Researcher: The target is a response regulatory domain-containing protein from Alphaproteobacteria: MPLSGKRILVVEDEPIIAFALEDMLLEDGADVVAVGSLEEGLDQAEAGVFDFAILDINLHGEKSYPIAFRLGSKGVRFVFASGYGDAEHPEELAHVTTLTKPYVLADIRNIAVGG

The starting antibody Fv is: VH: EVQLVESGAEVKKPGSSVKVSCKASGYTFSSFQFHWVRQAPGQGLEWMGGIVPKFGDTYYAQKFQGRVTITADESTSTAYMELSSLRSEDTAVYYCARNKIPAIGRLDVWGQGTTVTVSS VL: QSALTQPASVSGSLGQSVTISCTGTSSDVGIGGSFSWYQQHPGKAPNLMIYENNRASGVSNRFSGSKSGNTASLTISGLQAEDEADYYCSSFARGNNYVFGGGTKLTVL

Computed backbone of the complex, before any changes:
Amino acid sequence: MPLSGKRILVVEDEPIIAFALEDMLLEDGADVVAVGSLEEGLDQAEAGVFDFAILDINLHGEKSYPIAFRLGSKGVRFVFASGYGDAEHPEELAHVTTLTKPYVLADIRNIAVGG
Amino acid sequence: EVQLVESGAEVKKPGSSVKVSCKASGYTFSSFQFHWVRQAPGQGLEWMGGIVPKFGDTYYAQKFQGRVTITADESTSTAYMELSSLRSEDTAVYYCARNKIPAIGRLDVWGQGTTVTVSS
Amino acid sequence: QSALTQPASVSGSLGQSVTISCTGTSSDVGIGGSFSWYQQHPGKAPNLMIYENNRASGVSNRFSGSKSGNTASLTISGLQAEDEADYYCSSFARGNNYVFGGGTKLTVL
């Protein structure tokens, strides 16, 4: 399993999307922590230990960028997920891969395992 | 215009310590991580550790754990690396380099290096 | 011993292309296999050339990076005399732990 032993943070405010993404990651052997808000995501970024993260750009009307900054400061690689492409990321985040929803397992694998 | 200016060359005896400074200019110090990389004569690059001043996090290569201490002083925009119990094998050029948060693996500005010579 | 394996040297003629490889283990390479490349001329500090799949600011489009699994490649096309330097790959794992390859000396013939 390509993600066996990896711990992945998912921050996604729509439960059905979060469940689908978690199922895809679990199929590849990952340990997944899924949370639905900016506050919960910040708590996880501060206290948790993660190998990778998938961040919805909008969380109940708030941007997930503070989560991205904390994860980046800890050397945790991440990607954004969006139902609407946003080329106006802060300059520091301009090169972060952004996935368009809905996504399939192959998209996640290509980013997570490089293949 | 971002610069990292390191302290001057040092000649040290075995068993002593050295503390190298790295002064950042031109930008907000708290937006960056600072890393120390050394290079012994004729050898490759070797990461020693780093600091994230905004959050107070420090990271050390296992090889240097217990001998290296990395600190930062935001009021002077300066990062420091202190290496203790010096040996002849520690003779090297010591570079500081920065990475802008939240970028990862992007050491885009380097100091010009500090030569530390350890001789008996 | 470096955790990332690079050839000790490569050579190429002016105007030709060369490729420098860098291979790590899954434990030495973070999720996504993120690699960076640095150029170092004698007596100078390293200079960032490639980070992930992007050229650093001001780097010629003659330099390109690619990756497959745990192996990264730096390709330099249209070789020029000033490309003669040492080249280091790096990766990082969890917790901002950088790892450098042993370096590759490029000779331009």

How does it sit?

Modeller: All structures and binding changes here are computed, not measured. Numbering is sequential along each chain; binder residues carry VH or VL, and unprefixed residues are the target's.

In CDR-H3, VH I101 and VH P102 rest against F69, while VH I104 covers G72 and the G75–R77 loop. Salt bridges join VH D57 to R70, VH K100 to E92, VL E52 to R77 and VL R94 to D51. This is our template until a candidate betters it.

Researcher: Take VH F55Y, VH K100F and VH P102L. The phenylalanine touches R70 and S73, the lysine E92, and the proline F69, E92 and L93. Help, hindrance or neither?

Modeller: A predicted hindrance. VH Y55 keeps its partners, VH F100 meets E92 and H95, and VH L102 reaches A68 and F78. Leucine may reshape the loop, but no mutation is isolated.

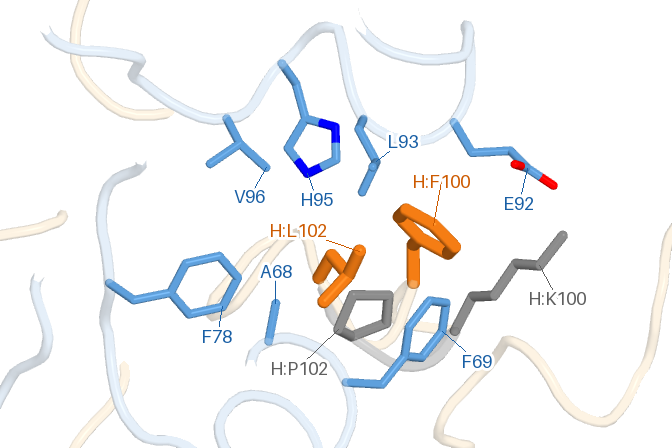
VH P102L and VH K100F near F69, E92 and H95, with old side chains gray, new ones orange and target residues blue. Dashes in these pictures mark polar contacts in a single prediction; the text goes by what most predictions agree on, which may be fewer bonds.

Researcher: Evaluate VH F55L, VH I101A and VL I31V. Both VH residues touch S73; the VL isoleucine meets K6, D51, F52 and A112.

Modeller: Predicted affinity falls sharply, and no reliable pose emerges. Shrinking three hydrophobic side chains probably removes too much packing.

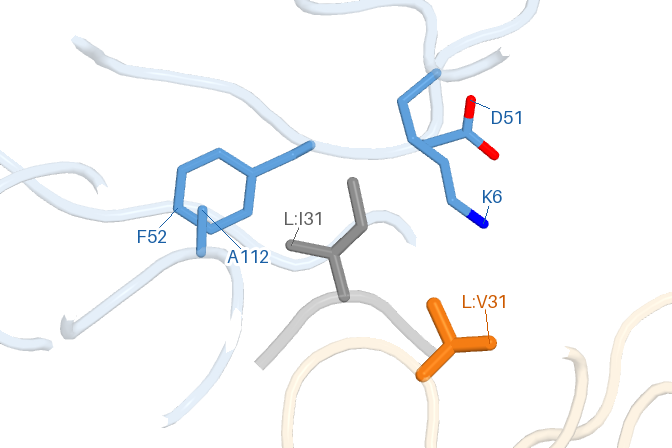
VL I31V overlaid on the template's pose, beside K6, D51, F52 and A112.

Researcher: Would VH A103G, VH I104P and VL F35Y outcompete the template? The alanine grazes G72, the isoleucine covers G75–R77, and the phenylalanine has no steady partner.

Modeller: No, it is expected to lose badly. VH G103 and VH P104 meet only H95. Glycine beside proline may redirect the loop.

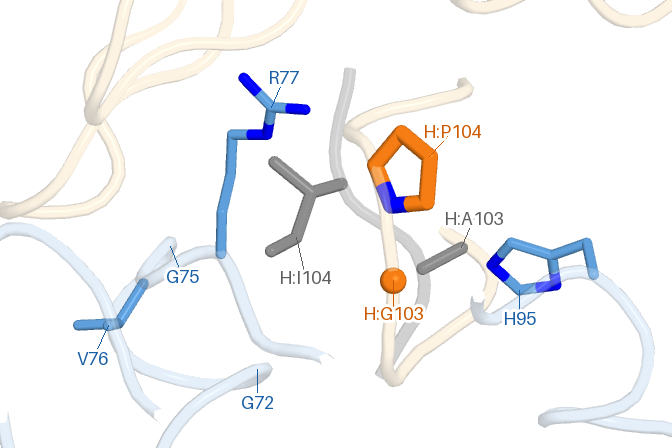
VH I104P and VH A103G with G72, G75, R77 and H95.

Researcher: Your verdict on VH I101L, VH P102M and VL E52W, replacing two F69 contacts and the bridge to R77?

Modeller: A large predicted hindrance, leaving the placement uncertain. Losing a charge pair while reshaping CDR-H3 could explain it.

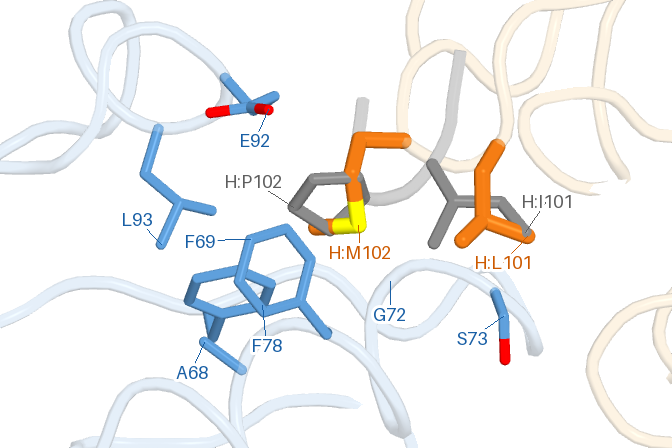
VH P102M and VH I101L near F69, S73 and L93.

Researcher: How do VH V52L, VH I101L and VL R94S affect affinity? Both VH residues touch S73; the arginine pairs with D51.

Modeller: Computed affinity drops steeply, with no dependable pose. Serine cannot form that salt bridge, and leucine's branching may fit less well than isoleucine's.

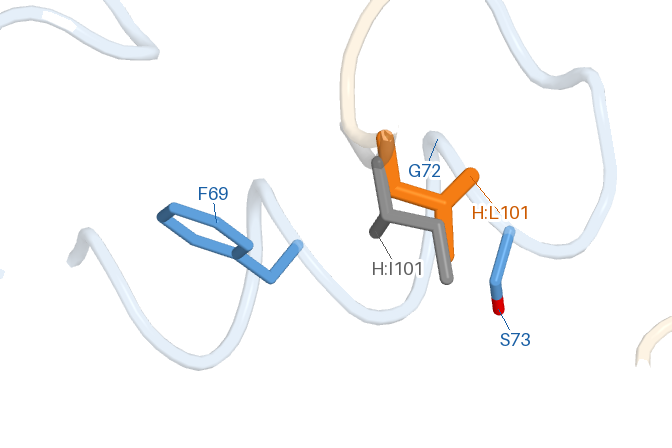
VH I101L beside F69, G72 and S73.

Researcher: Would VH I101K, VL Y51Q and VL R94F beat the template? The originals contact F69, H95 and D51, respectively.

Modeller: No, a heavy loss is predicted, without a trustworthy arrangement. Burying lysine's charge against F69 is plausibly costly.

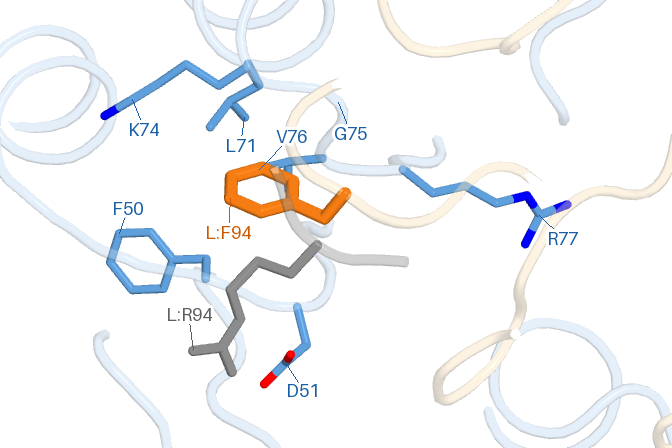
VL R94F overlaid on the template's pose, near F50, D51 and G75.

Researcher: Do VH I101K, VH I104N and VL R94K help or hinder? Those positions meet F69, G75–R77 and D51.

Modeller: They hinder greatly in the prediction, and the pose is unresolved. VL K94 stays positive, so I suspect the polar replacements for both isoleucines.

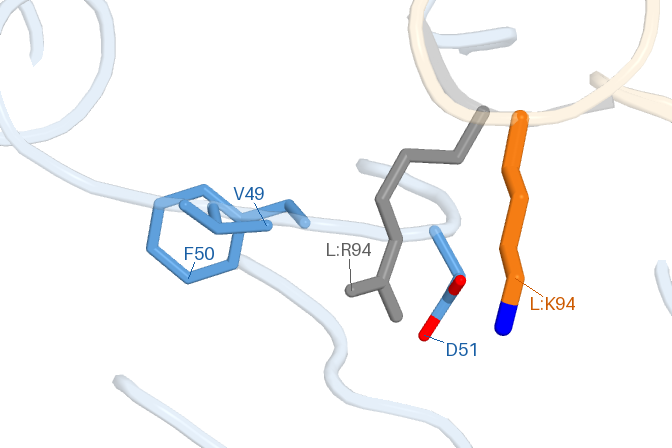
VL R94K overlaid on the template's pose, beside V49, F50 and D51.

Researcher: Evaluate VH P102A, VL F92Y and VL N96S. The proline touches F69, E92 and L93, the phenylalanine grazes G75, and the asparagine hydrogen-bonds to the S73 and G75 backbones.

Modeller: Modelled affinity decreases. VH A102 meets F78 and H95 instead, VL Y92 lacks steady contact, and VL S96 loses those bonds. The smaller side chains may fill the interface poorly.

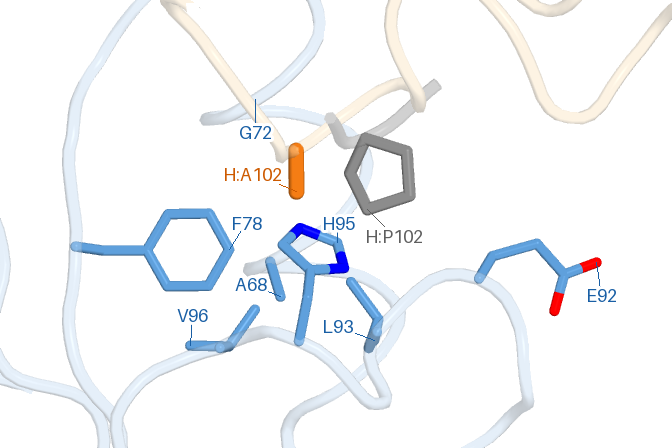
VH P102A near F78, L93 and H95.

Researcher: Would VH D57S, VH I104V and VL F92S outcompete the template? The aspartate pairs with R70, the isoleucine covers G75–R77, and the phenylalanine skims G75.

Modeller: No, it is predicted to trail far behind, with no clear binding mode. A lost salt bridge and reduced packing may add up.

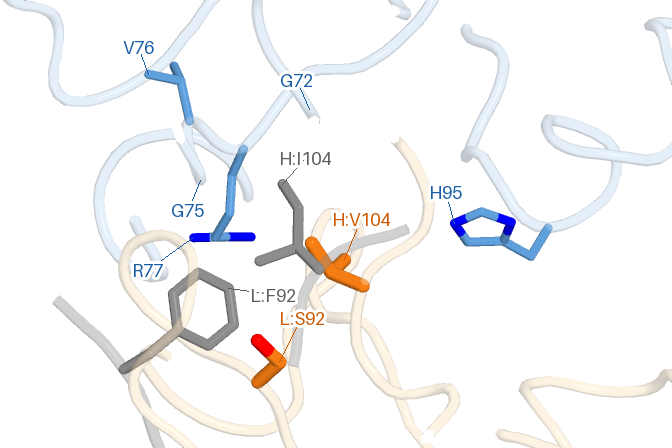
VH I104V and VL F92S near G72, G75 and R77.

Researcher: Your verdict on VH Q33I, VH F55Y and VH I104P? The glutamine bonds to the G72 and S73 backbones; the others touch R70 and G75–R77.

Modeller: Neither help nor hindrance is predicted. VH I33 rests on S73, VH Y55 keeps its partners, and VH P104 retains G75. This proline's effect apparently depends on the accompanying mutations.

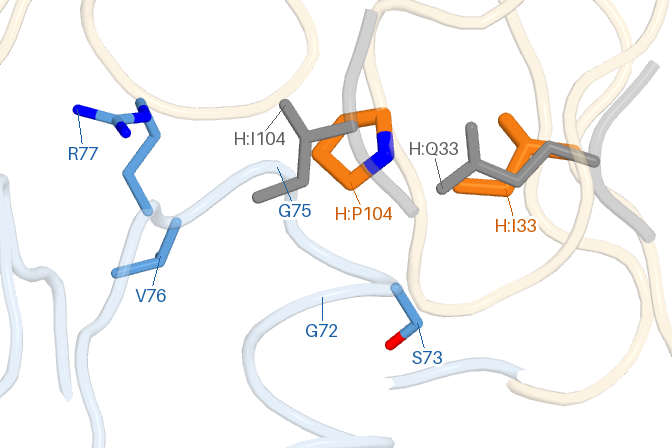
VH I104P and VH Q33I beside G72, S73 and G75.

Researcher: Evaluate VH P102Y, VL I31K and VL F92T. The proline meets F69 and L93, the isoleucine F52 and A112, and the phenylalanine just reaches G75.

Modeller: No discernible effect on predicted affinity. The pose shifts: VH Y102 lies against F69, G72, S73 and E92, VL K31 bonds to the P2 backbone, and VL T92 has no steady partner. New contacts may offset lost ones.

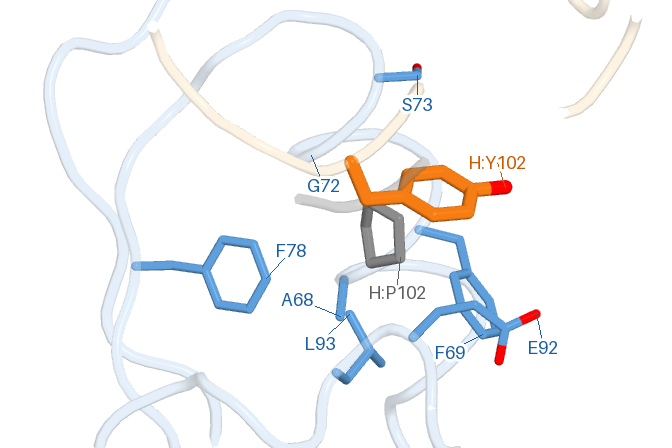
VH P102Y near F69, G72, S73 and E92.

Researcher: Would VH K100F, VL V29F and VL G33N beat the template? The lysine pairs with E92; neither VL residue makes steady contact.

Modeller: Yes, by a wide predicted margin, so this becomes the template. VH F100 nestles against F69, E92 and L93, VL N33 brushes R77, and VL F29 stays off the target. Aromatic packing may outweigh the salt bridge, though the VL mutations could contribute. In the earlier candidate with VH P102L, this ring misses F69 and L93.

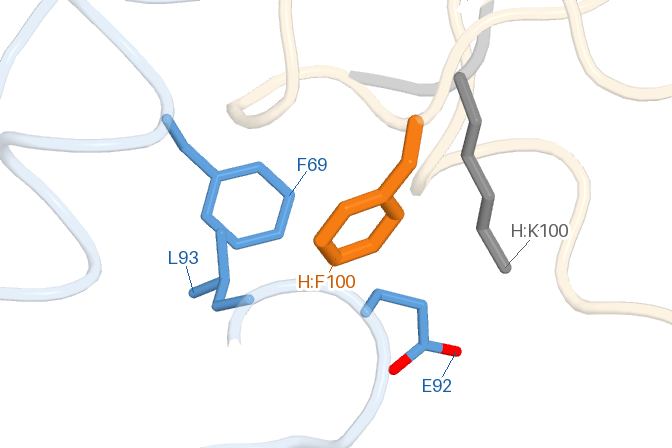
VH K100F with F69, E92 and L93.

Researcher: Do VH D57E, VH P102L and VL N96T help or hinder? The aspartate pairs with R70, the proline now touches A68, F69, F78 and L93, and the asparagine bonds to S73's backbone.

Modeller: A large computed hindrance. VH E57 and VH L102 keep those partners, but VL T96 disengages and VH F100 loses F69. Leucine may displace the ring, though the contacts hardly explain so large a drop.

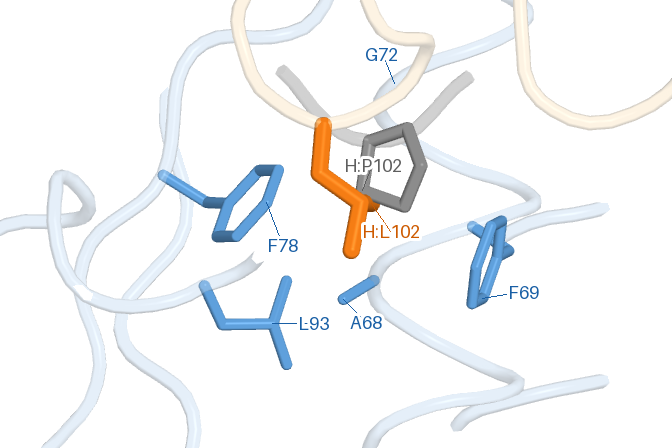
VH P102L among A68, F69, F78 and L93.

Researcher: Evaluate VH K54L, VH F100Y and VH P102A. All three originals touch F69, and the latter two also L93.

Modeller: Predicted affinity decreases. VH L54 loses contact, VH Y100 keeps only E92, and VH A102 only F78. Reduced packing on F69 and L93 is the likely cost.

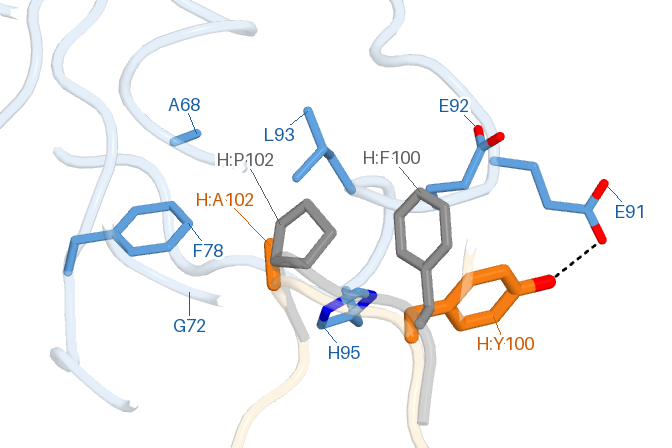
VH P102A and VH F100Y near F78, E92 and L93.

Researcher: Would VH F32Y, VL A93G and VL N96T outcompete the template? The phenylalanine has no steady partner, the alanine grazes G75, and the asparagine bonds to S73's backbone.

Modeller: Yes, it is predicted to, and becomes the template. VH Y32 brushes E92, VL G93 still grazes G75, and VL T96 disengages. VH Y59 and VL R94 gain hydrogen bonds to G75's backbone, perhaps because glycine lets CDR-L3 adjust, but no single mutation can take the credit.

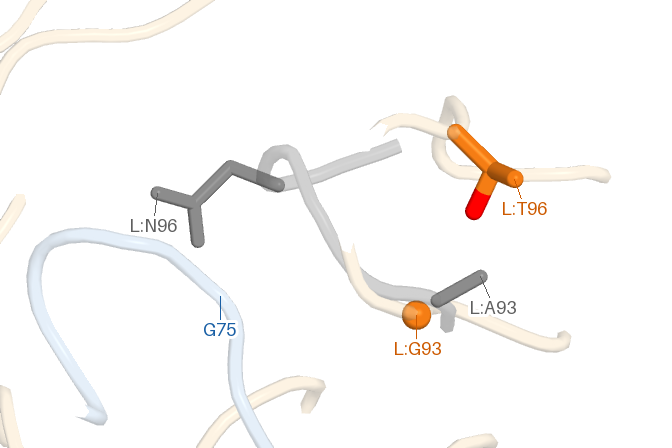
VL N96T and VL A93G near G75, with the previous binder overlaid on the new pose.

Researcher: Which design is best overall?

Modeller: The one carrying VH F32Y, VH K100F, VL V29F, VL G33N, VL A93G and VL N96T, predicted to bind far better than the start: VH: EVQLVESGAEVKKPGSSVKVSCKASGYTFSSYQFHWVRQAPGQGLEWMGGIVPKFGDTYYAQKFQGRVTITADESTSTAYMELSSLRSEDTAVYYCARNFIPAIGRLDVWGQGTTVTVSS VL: QSALTQPASVSGSLGQSVTISCTGTSSDFGIGNSFSWYQQHPGKAPNLMIYENNRASGVSNRFSGSKSGNTASLTISGLQAEDEADYYCSSFGRGTNYVFGGGTKLTVL

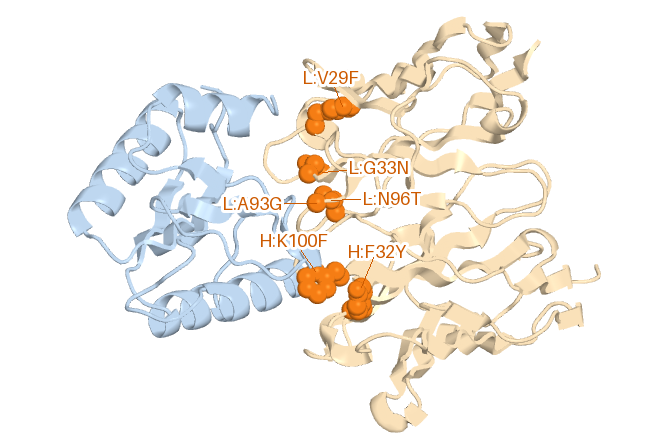
The final complex, target pale blue and binder pale orange, with side chains that differ from the start as orange spheres.

Researcher: What does this target want from a binder?

Modeller: The predictions favor a hydrophobic CDR-H3: VH F100's ring and compact VH P102 against F69 and L93, branched VH I101 against F69 and S73, and nonpolar VH I104 beside G75. Around it, they favor acidic VH D57 and VL E52 facing R70 and R77, hydrophobic VL I31 near F52, aromatic VL Y51 on H95, and hydrogen bonds to G75's backbone from VH Y59 and the backbone of VL R94.

They disfavor alanine, leucine or lysine in place of VH I101, and alanine, leucine or methionine in place of VH P102. These lessons come from grouped mutations, however: VL R94, for instance, only changes alongside VH I101, so its own importance remains uncertain.